# Substitutions in a nanobody directed at a Vulcanisaeta S1 domain protein

The target is an S1 RNA-binding domain-containing protein from the archaeon Vulcanisaeta, and the sequence used may represent one domain of it. The site lies mostly on β-strands, with a few loop residues, and mixes aromatic, aliphatic and charged side chains.

Target sequence: MMSKREEKVDDIKKNVLTVRVARKELPDIGELVIGTVYRILEHGAYVLLDEYGGLEAYAPINEVVQSWFHDIKDYLRPGQKTVFRVIRVDARRKLVDVSFRKVREEEKKKKS

Starting nanobody (VHH): EVQLVESGGGLVQAGGSLRLSCVASGITLSDDLLAWYRQPPGNERDWVATIRGRVPYYADSVKGRFTVSRDNAKNTLYLQMNSLEPEDTATYYCWDSENDIWGQGTLVTVSS

Here is the predicted structure of the unmutated complex.
Amino acid sequence: MMSKREEKVDDIKKNVLTVRVARKELPDIGELVIGTVYRILEHGAYVLLDEYGGLEAYAPINEVVQSWFHDIKDYLRPGQKTVFRVIRVDARRKLVDVSFRKVREEEKKKKS
Amino acid sequence: EVQLVESGGGLVQAGGSLRLSCVASGITLSDDLLAWYRQPPGNERDWVATIRGRVPYYADSVKGRFTVSRDNAKNTLYLQMNSLEPEDTATYYCWDSENDIWGQGTLVTVSS
């Protein structure tokens, strides 16, 4: 039987995968994307990009919090859907990194 | 046998340098996240550095002093530690996200 935390992660993945808005295989650097947070780590967060078939992206902690005294869990929670900015794309490895903090409030409202 | 083995730890004077190695056997180091963590004596494990593909990320406490890198031909993750301080004293561990395995650790002691 899966733990409560593992069960929630599985549910989040299911919900993202049912919202399939396939624009292209990978996003562009600088693009605003909608992501659903599915895993929080000490050094960052994994998010699923709703518009890219649930493509997994990584938000490094310095792109979520501005300073060392902030906890990533104060800014992002599993299941949270919000706007991110794409900061890196490695097409060969299919790795996408995103920023939570490099999204202006105006941009967040417009994209949401 | 699948394992990660750290080496290169030891006793060093403050201001000195060490290079840690993490050699994988039985698996290929992941292209996703590889990380270094450290556990100071009597304290919790702290994140030190991550490399995602070829892009590094660092904890604020080590930024500018430590450099993470990898050599795929040698299946090895490195941590170059410069300008060492007594608060860097810890057992250093490597972690491979894709395989979710940890090394045994290598002890670094920095004397004042």

Residues are numbered sequentially along each chain, not by an antibody convention. All structures and effects described here come from computation and interface scoring, with no experimental measurement.

In the starting model, the binder's CDR1 loop meets target Tyr46, Tyr58 and Arg93, while CDR2 lies across Tyr58, Pro60, Arg88 and the strand from Leu95 to Asp97. The binder's framework reaches target Glu42, His43, Ile61 and Trp68. Each trial makes one substitution in the parent, meaning the best binder so far, and is judged against it.

1. Arg52→Phe, in CDR2, is far inferior by the score. In the parent, the arginine packs against target Tyr58 and Leu95, hydrogen-bonds to the backbone of Val96 and forms a salt bridge with Asp97. Phenylalanine can supply neither polar interaction, which may be why the variant has no reliable predicted pose.

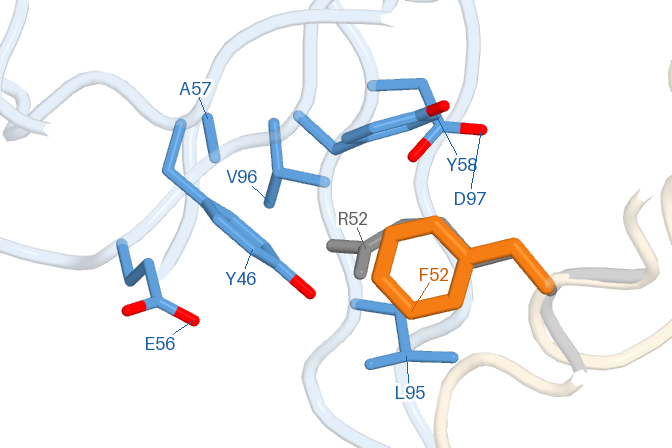
Arg52→Phe laid onto the parent's pose, with the old side chain gray, the new one orange and target residues, including Tyr58, Leu95 and Asp97, blue. Dashes in these pictures mark polar contacts in a single prediction; some don't hold up in repeat predictions, and the text doesn't count them.

2. Leu33→Asp, in CDR1, gives a design that is inferior by the score. The leucine rests against the rings of target Tyr46 and Tyr58, whereas the aspartate variant cannot be placed with confidence. A carboxylate is costly to remove from water and probably suits this aromatic surface poorly.

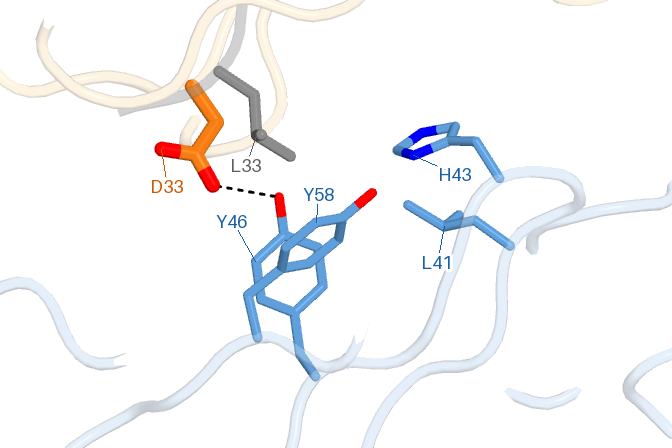
Leu33→Asp beside target Leu41, His43, Tyr46 and Tyr58.

3. With Arg52→Lys, the design is far inferior to the parent, and its pose is uncertain. Lysine keeps the positive charge but replaces the flat, branched guanidinium group with a single amine. Charge alone seems insufficient, perhaps because that amine cannot engage target Asp97 and the Val96 backbone together.

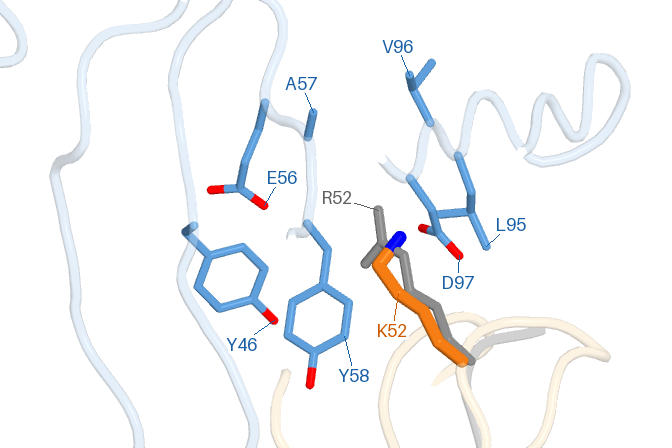
Arg52→Lys laid onto the parent's pose near target Tyr58, Val96 and Asp97.

4. Arg52→Met also scores as far inferior and yields no dependable pose. Methionine is long and flexible, so it could in principle imitate arginine's packing against target Tyr58 and Leu95. It has no charge or side-chain hydrogen-bond donor, however, and the result suggests that a nonpolar chain is not enough.

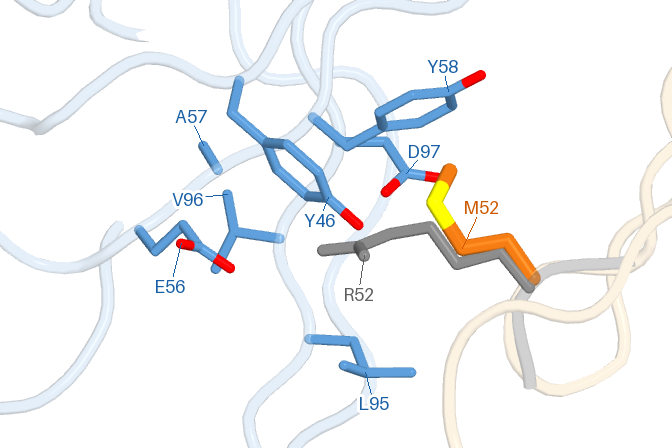
Arg52→Met superimposed on the parent's pose beside target Tyr58, Leu95 and Asp97.

5. Arg52→Tyr is far inferior by the score. Tyrosine combines a ring with a hydrogen-bond donor, yet the variant's placement is again unresolved. A neutral hydroxyl presumably cannot replace arginine's links to both target Val96 and Asp97. The starting design is still the parent.

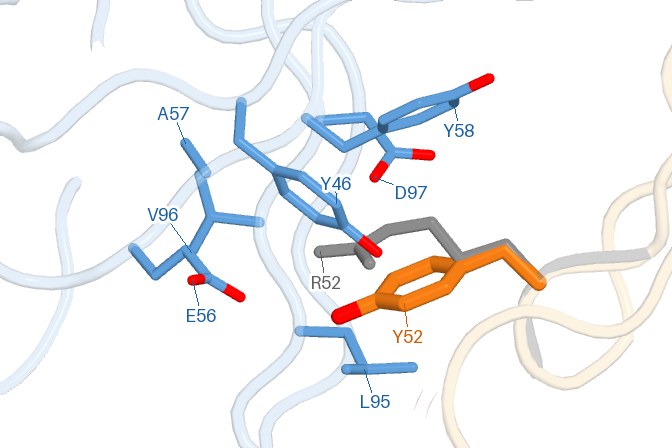
Arg52→Tyr laid onto the parent's pose near target Tyr58, Val96 and Asp97.

6. Glu98→Lys, in CDR3, is superior by the score and is carried forward. The glutamate makes no steady contact with the target, while the lysine forms a salt bridge with target Glu56. Nearby, binder Trp95 now packs against target Leu41, and binder Ser97 hydrogen-bonds to target Tyr46. Reversing the charge appears to draw CDR3 toward this acidic part of the site.

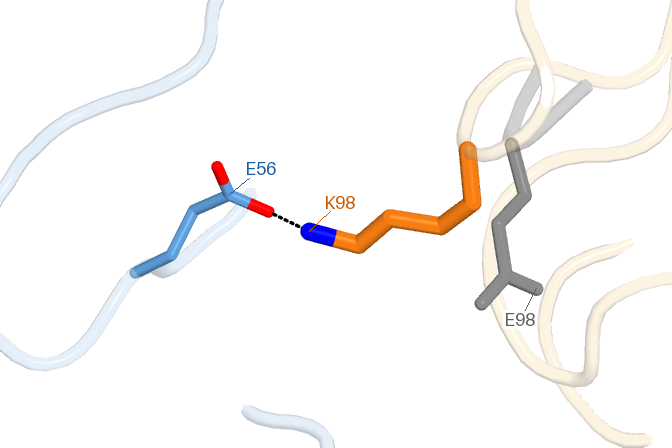
Glu98→Lys with target Glu56.

7. Val55→Tyr, in CDR2, leaves the score about level with that of the new parent. Both side chains lie against target Arg88. Binder Tyr57 gains packing and a hydrogen bond with Arg88, and the close approach of like charges between binder Arg52 and Arg88 disappears. These changes look favorable but bring no clear benefit, so valine stays.

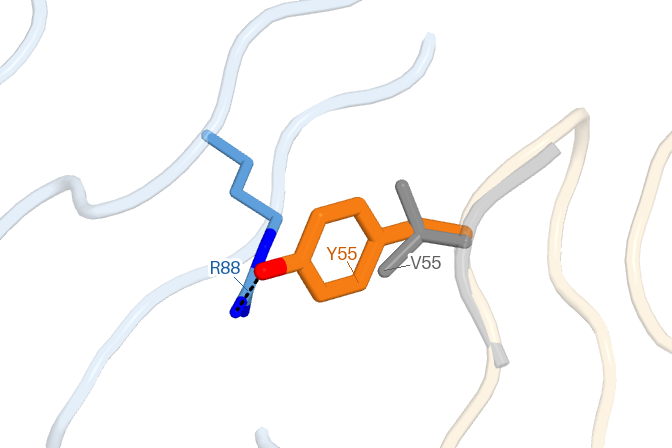
Val55→Tyr with target Arg88.

8. Val55→Gln is likewise comparable to the parent and is not adopted. Glutamine keeps the contact with target Arg88, although the hydrogen bond from binder Ser97 to target Tyr46 is lost. Position 55 seems to tolerate polar as well as nonpolar side chains.

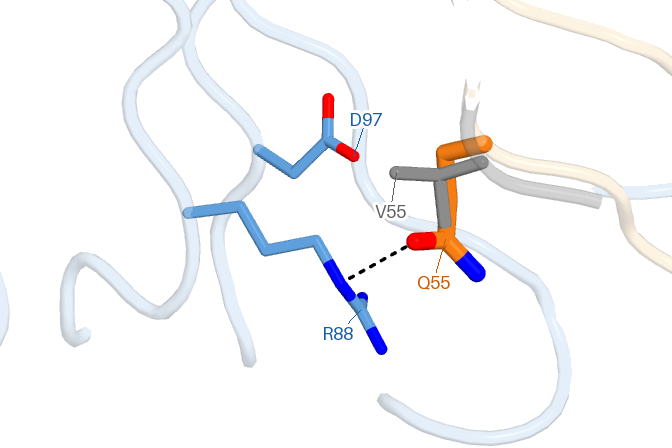
Val55→Gln near target Arg88 and Asp97.

9. Gly53→Arg, in CDR2, makes the design far inferior by the score. The glycine only grazes target Arg93 and Leu95, and no trustworthy pose emerges for the variant. A large side chain may crowd this spot or disturb a loop shape that glycine permits. Repulsion from Arg93 could add to the cost.

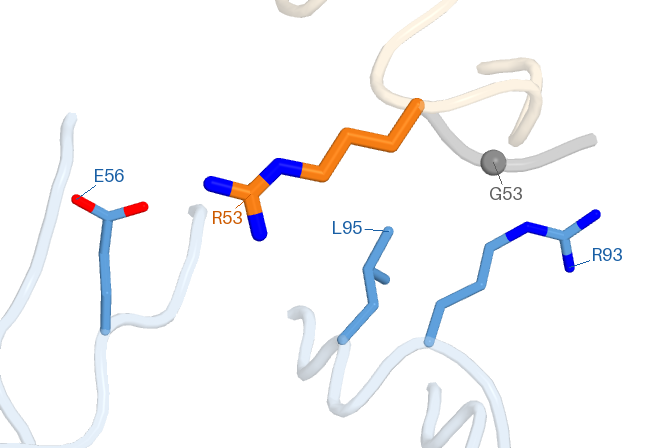
Gly53→Arg near target Glu56, Arg93 and Leu95.

10. After Lys98→Arg, the score is essentially unchanged. Arginine forms a salt bridge with target Glu56, just as lysine does. The two are interchangeable here, unlike at position 52, which suggests that charge matters more than the shape of the group carrying it. The parent keeps Lys98.

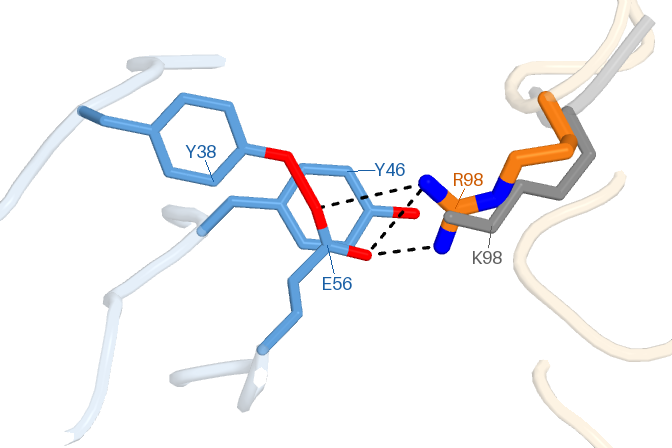
Lys98→Arg with target Tyr38, Tyr46 and Glu56.

11. Arg52→Ser proves far inferior by the score. In this parent, Arg52 retains its contacts with target Tyr58, Leu95, Val96 and Asp97, and it also makes a backbone hydrogen bond to Arg88, whose like charge lies close by. Serine is probably too short to replace the side-chain contacts, and the variant has no convincing pose.

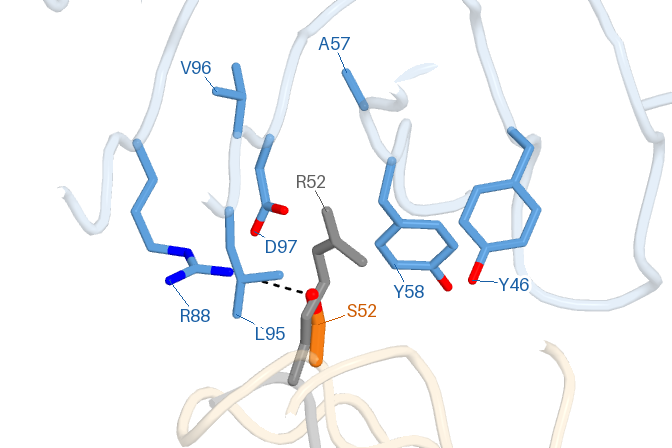
Arg52→Ser among target Tyr58, Arg88, Leu95, Val96 and Asp97.

12. Arg52→Tyr, now made in the parent carrying Lys98, is again far inferior, with an uncertain pose. The contacts added by CDR3 apparently cannot compensate for removing the arginine's bonds to target Val96 and Asp97.

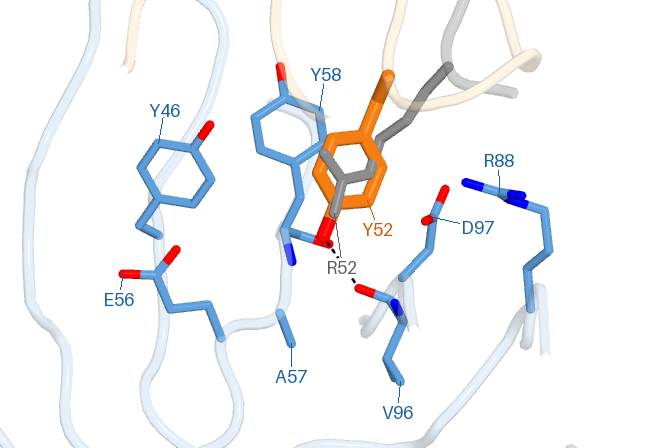
Arg52→Tyr among target Tyr58, Arg88, Val96 and Asp97.

13. Leu33→His produces a far inferior score, and the complex cannot be modelled with confidence. Histidine can stack with aromatic rings, but it is more polar than leucine and differently shaped. Taken with the aspartate result, this implies that target Tyr46 and Tyr58 are better matched by a nonpolar side chain.

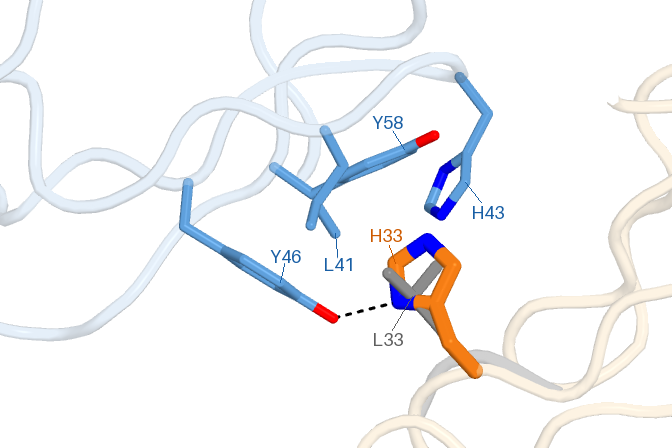
Leu33→His beside target Leu41, His43, Tyr46 and Tyr58.

14. Arg52→Phe, repeated with Lys98 present, remains far inferior by the score and gives no reliable placement. A ring might seem a natural partner for target Tyr58 and Leu95. All the replacements at this position, however, point to a need for arginine's combination of reach, charge and hydrogen-bond geometry.

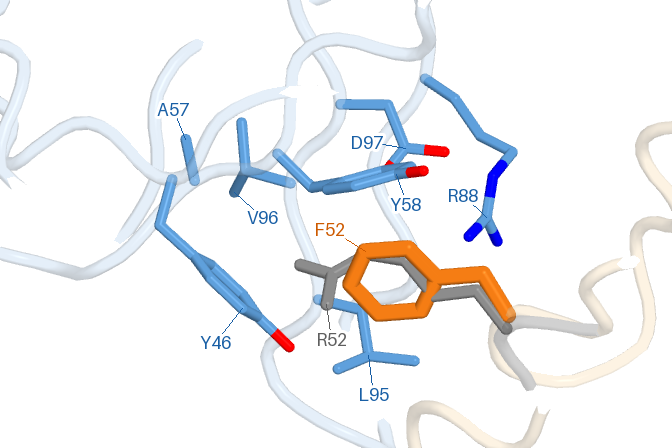
Arg52→Phe laid onto the parent's pose near target Tyr58, Arg88, Leu95 and Asp97.

15. Val55→Trp is superior by the score and joins Lys98 in the parent. Valine packs only against target Arg88, whereas the broad indole also reaches Val89, Asp90, Leu95 and Asp97. Binder Tyr57 gains packing with Arg88, and the charge of binder Arg52 is no longer close to that residue. Both secondary changes also accompany Val55→Tyr without benefit, so tryptophan's wider coverage is the likelier explanation.

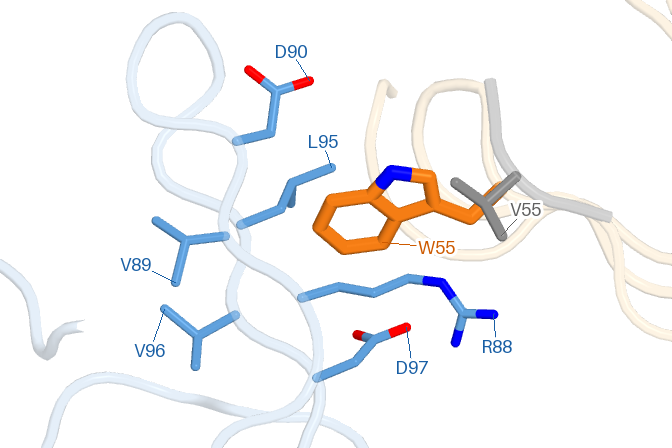
Val55→Trp with target Arg88, Val89, Asp90, Leu95, Val96 and Asp97.

16. The Gly53→Gln variant is far inferior to this parent. Glutamine packs against target Arg93 and Leu95, which glycine scarcely reaches. Elsewhere, binder Asp32 loses its packing with target Tyr46, and binder Tyr37 loses its hydrogen bond to target His43, although the like charges of binder Asp46 and target Glu42 also separate. These distant changes suggest that the binder shifts to accommodate the side chain. Since neutral glutamine and charged arginine both fare badly, added bulk or lost backbone freedom is the likely common cause.

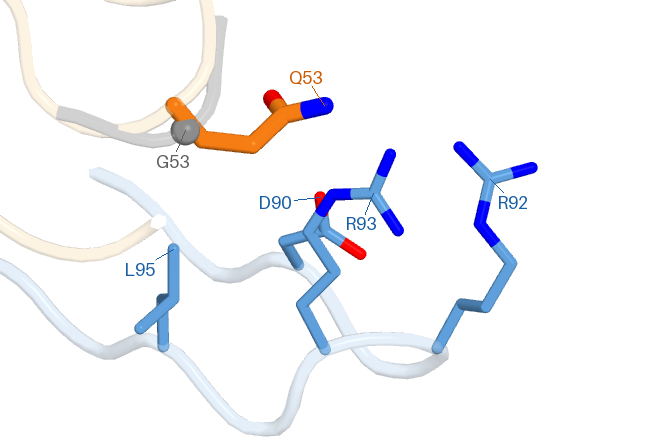
Gly53→Gln near target Asp90, Arg92, Arg93 and Leu95.

17. Arg54→Lys, in CDR2, makes little difference to the score. The arginine lies against target Arg93, bringing two positive charges together, while the lysine only brushes it. Reduced repulsion may be offset by reduced packing. Arg54 is retained.

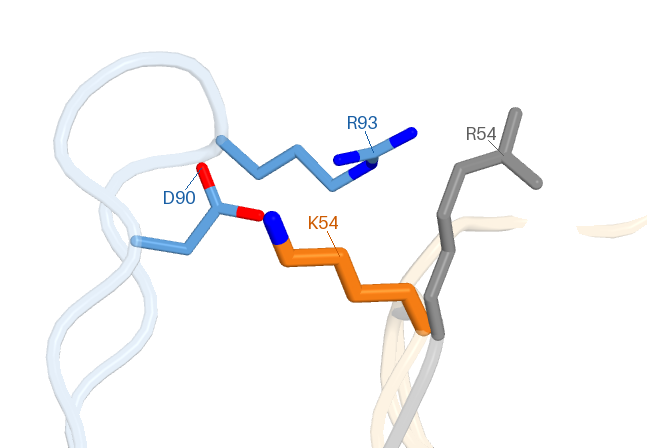
Arg54→Lys with target Asp90 and Arg93.

18. Thr50→Pro, in CDR2, is far superior by the score and is kept. Threonine makes only glancing contact with target His43, but the proline ring packs against it. Binder Leu33 now meets His43 too, while binder Trp55 and Tyr57 add packing with target Val96 and Asp97, respectively. In exchange, binder Asp32 and Tyr57 lose packing with target Tyr46 and Arg88, respectively, and binder Trp47 loses a backbone hydrogen bond to target Glu42. A closer fit around His43 plausibly accounts for the gain. Proline may also stiffen the base of the loop, though the contacts cannot establish this.

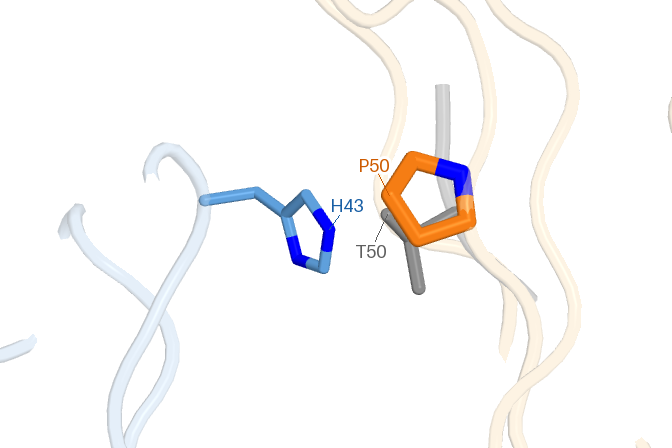
Thr50→Pro with target His43.

The best design combines Glu98→Lys, Val55→Trp and Thr50→Pro. It is far superior to the starting nanobody by the score, and its interface is predicted with confidence.

Final sequence: EVQLVESGGGLVQAGGSLRLSCVASGITLSDDLLAWYRQPPGNERDWVAPIRGRWPYYADSVKGRFTVSRDNAKNTLYLQMNSLEPEDTATYYCWDSKNDIWGQGTLVTVSS

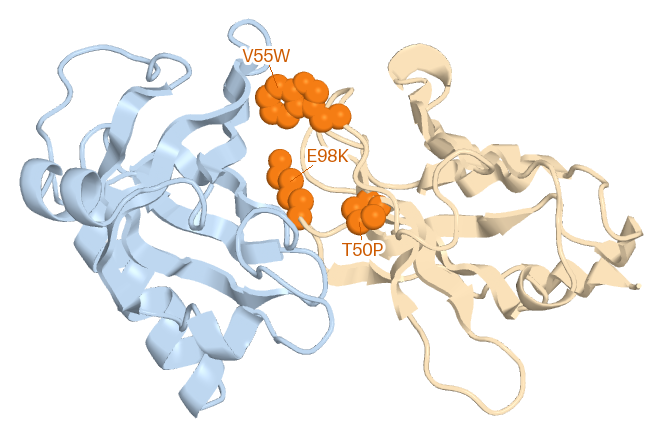
The whole final complex, with the target pale blue, the binder pale orange and the side chains that differ from the start shown as orange spheres.

For this target, the predictions favor an interface built around CDR2. Binder position 52 calls for arginine, which packs against target Tyr58 and Leu95 while bonding to Asp97 and the Val96 backbone. Tryptophan at 55 spreads over the target strands carrying Arg88 and Asp97, and binder Tyr57 adds contacts with target Tyr58, Pro60 and Asp97.

Around target His43, Tyr46 and Tyr58, the models favor compact nonpolar side chains, namely proline at binder position 50 and leucine at 33. Framework residues Tyr37 and Trp47 also meet His43, although no trial tests them. At binder position 98, lysine is preferred to glutamate, and arginine does about as well. The salt bridge to target Glu56 is not a steady feature of the final model, but binder Trp95 and Ser97 keep their contacts with target Leu41 and Tyr46.

The predictions argue against replacing the binder's Arg52, even with lysine, against polar or charged residues at 33, and against long side chains in place of Gly53. Extra contact is favored where the interface appears to have room for it, as at positions 50 and 55.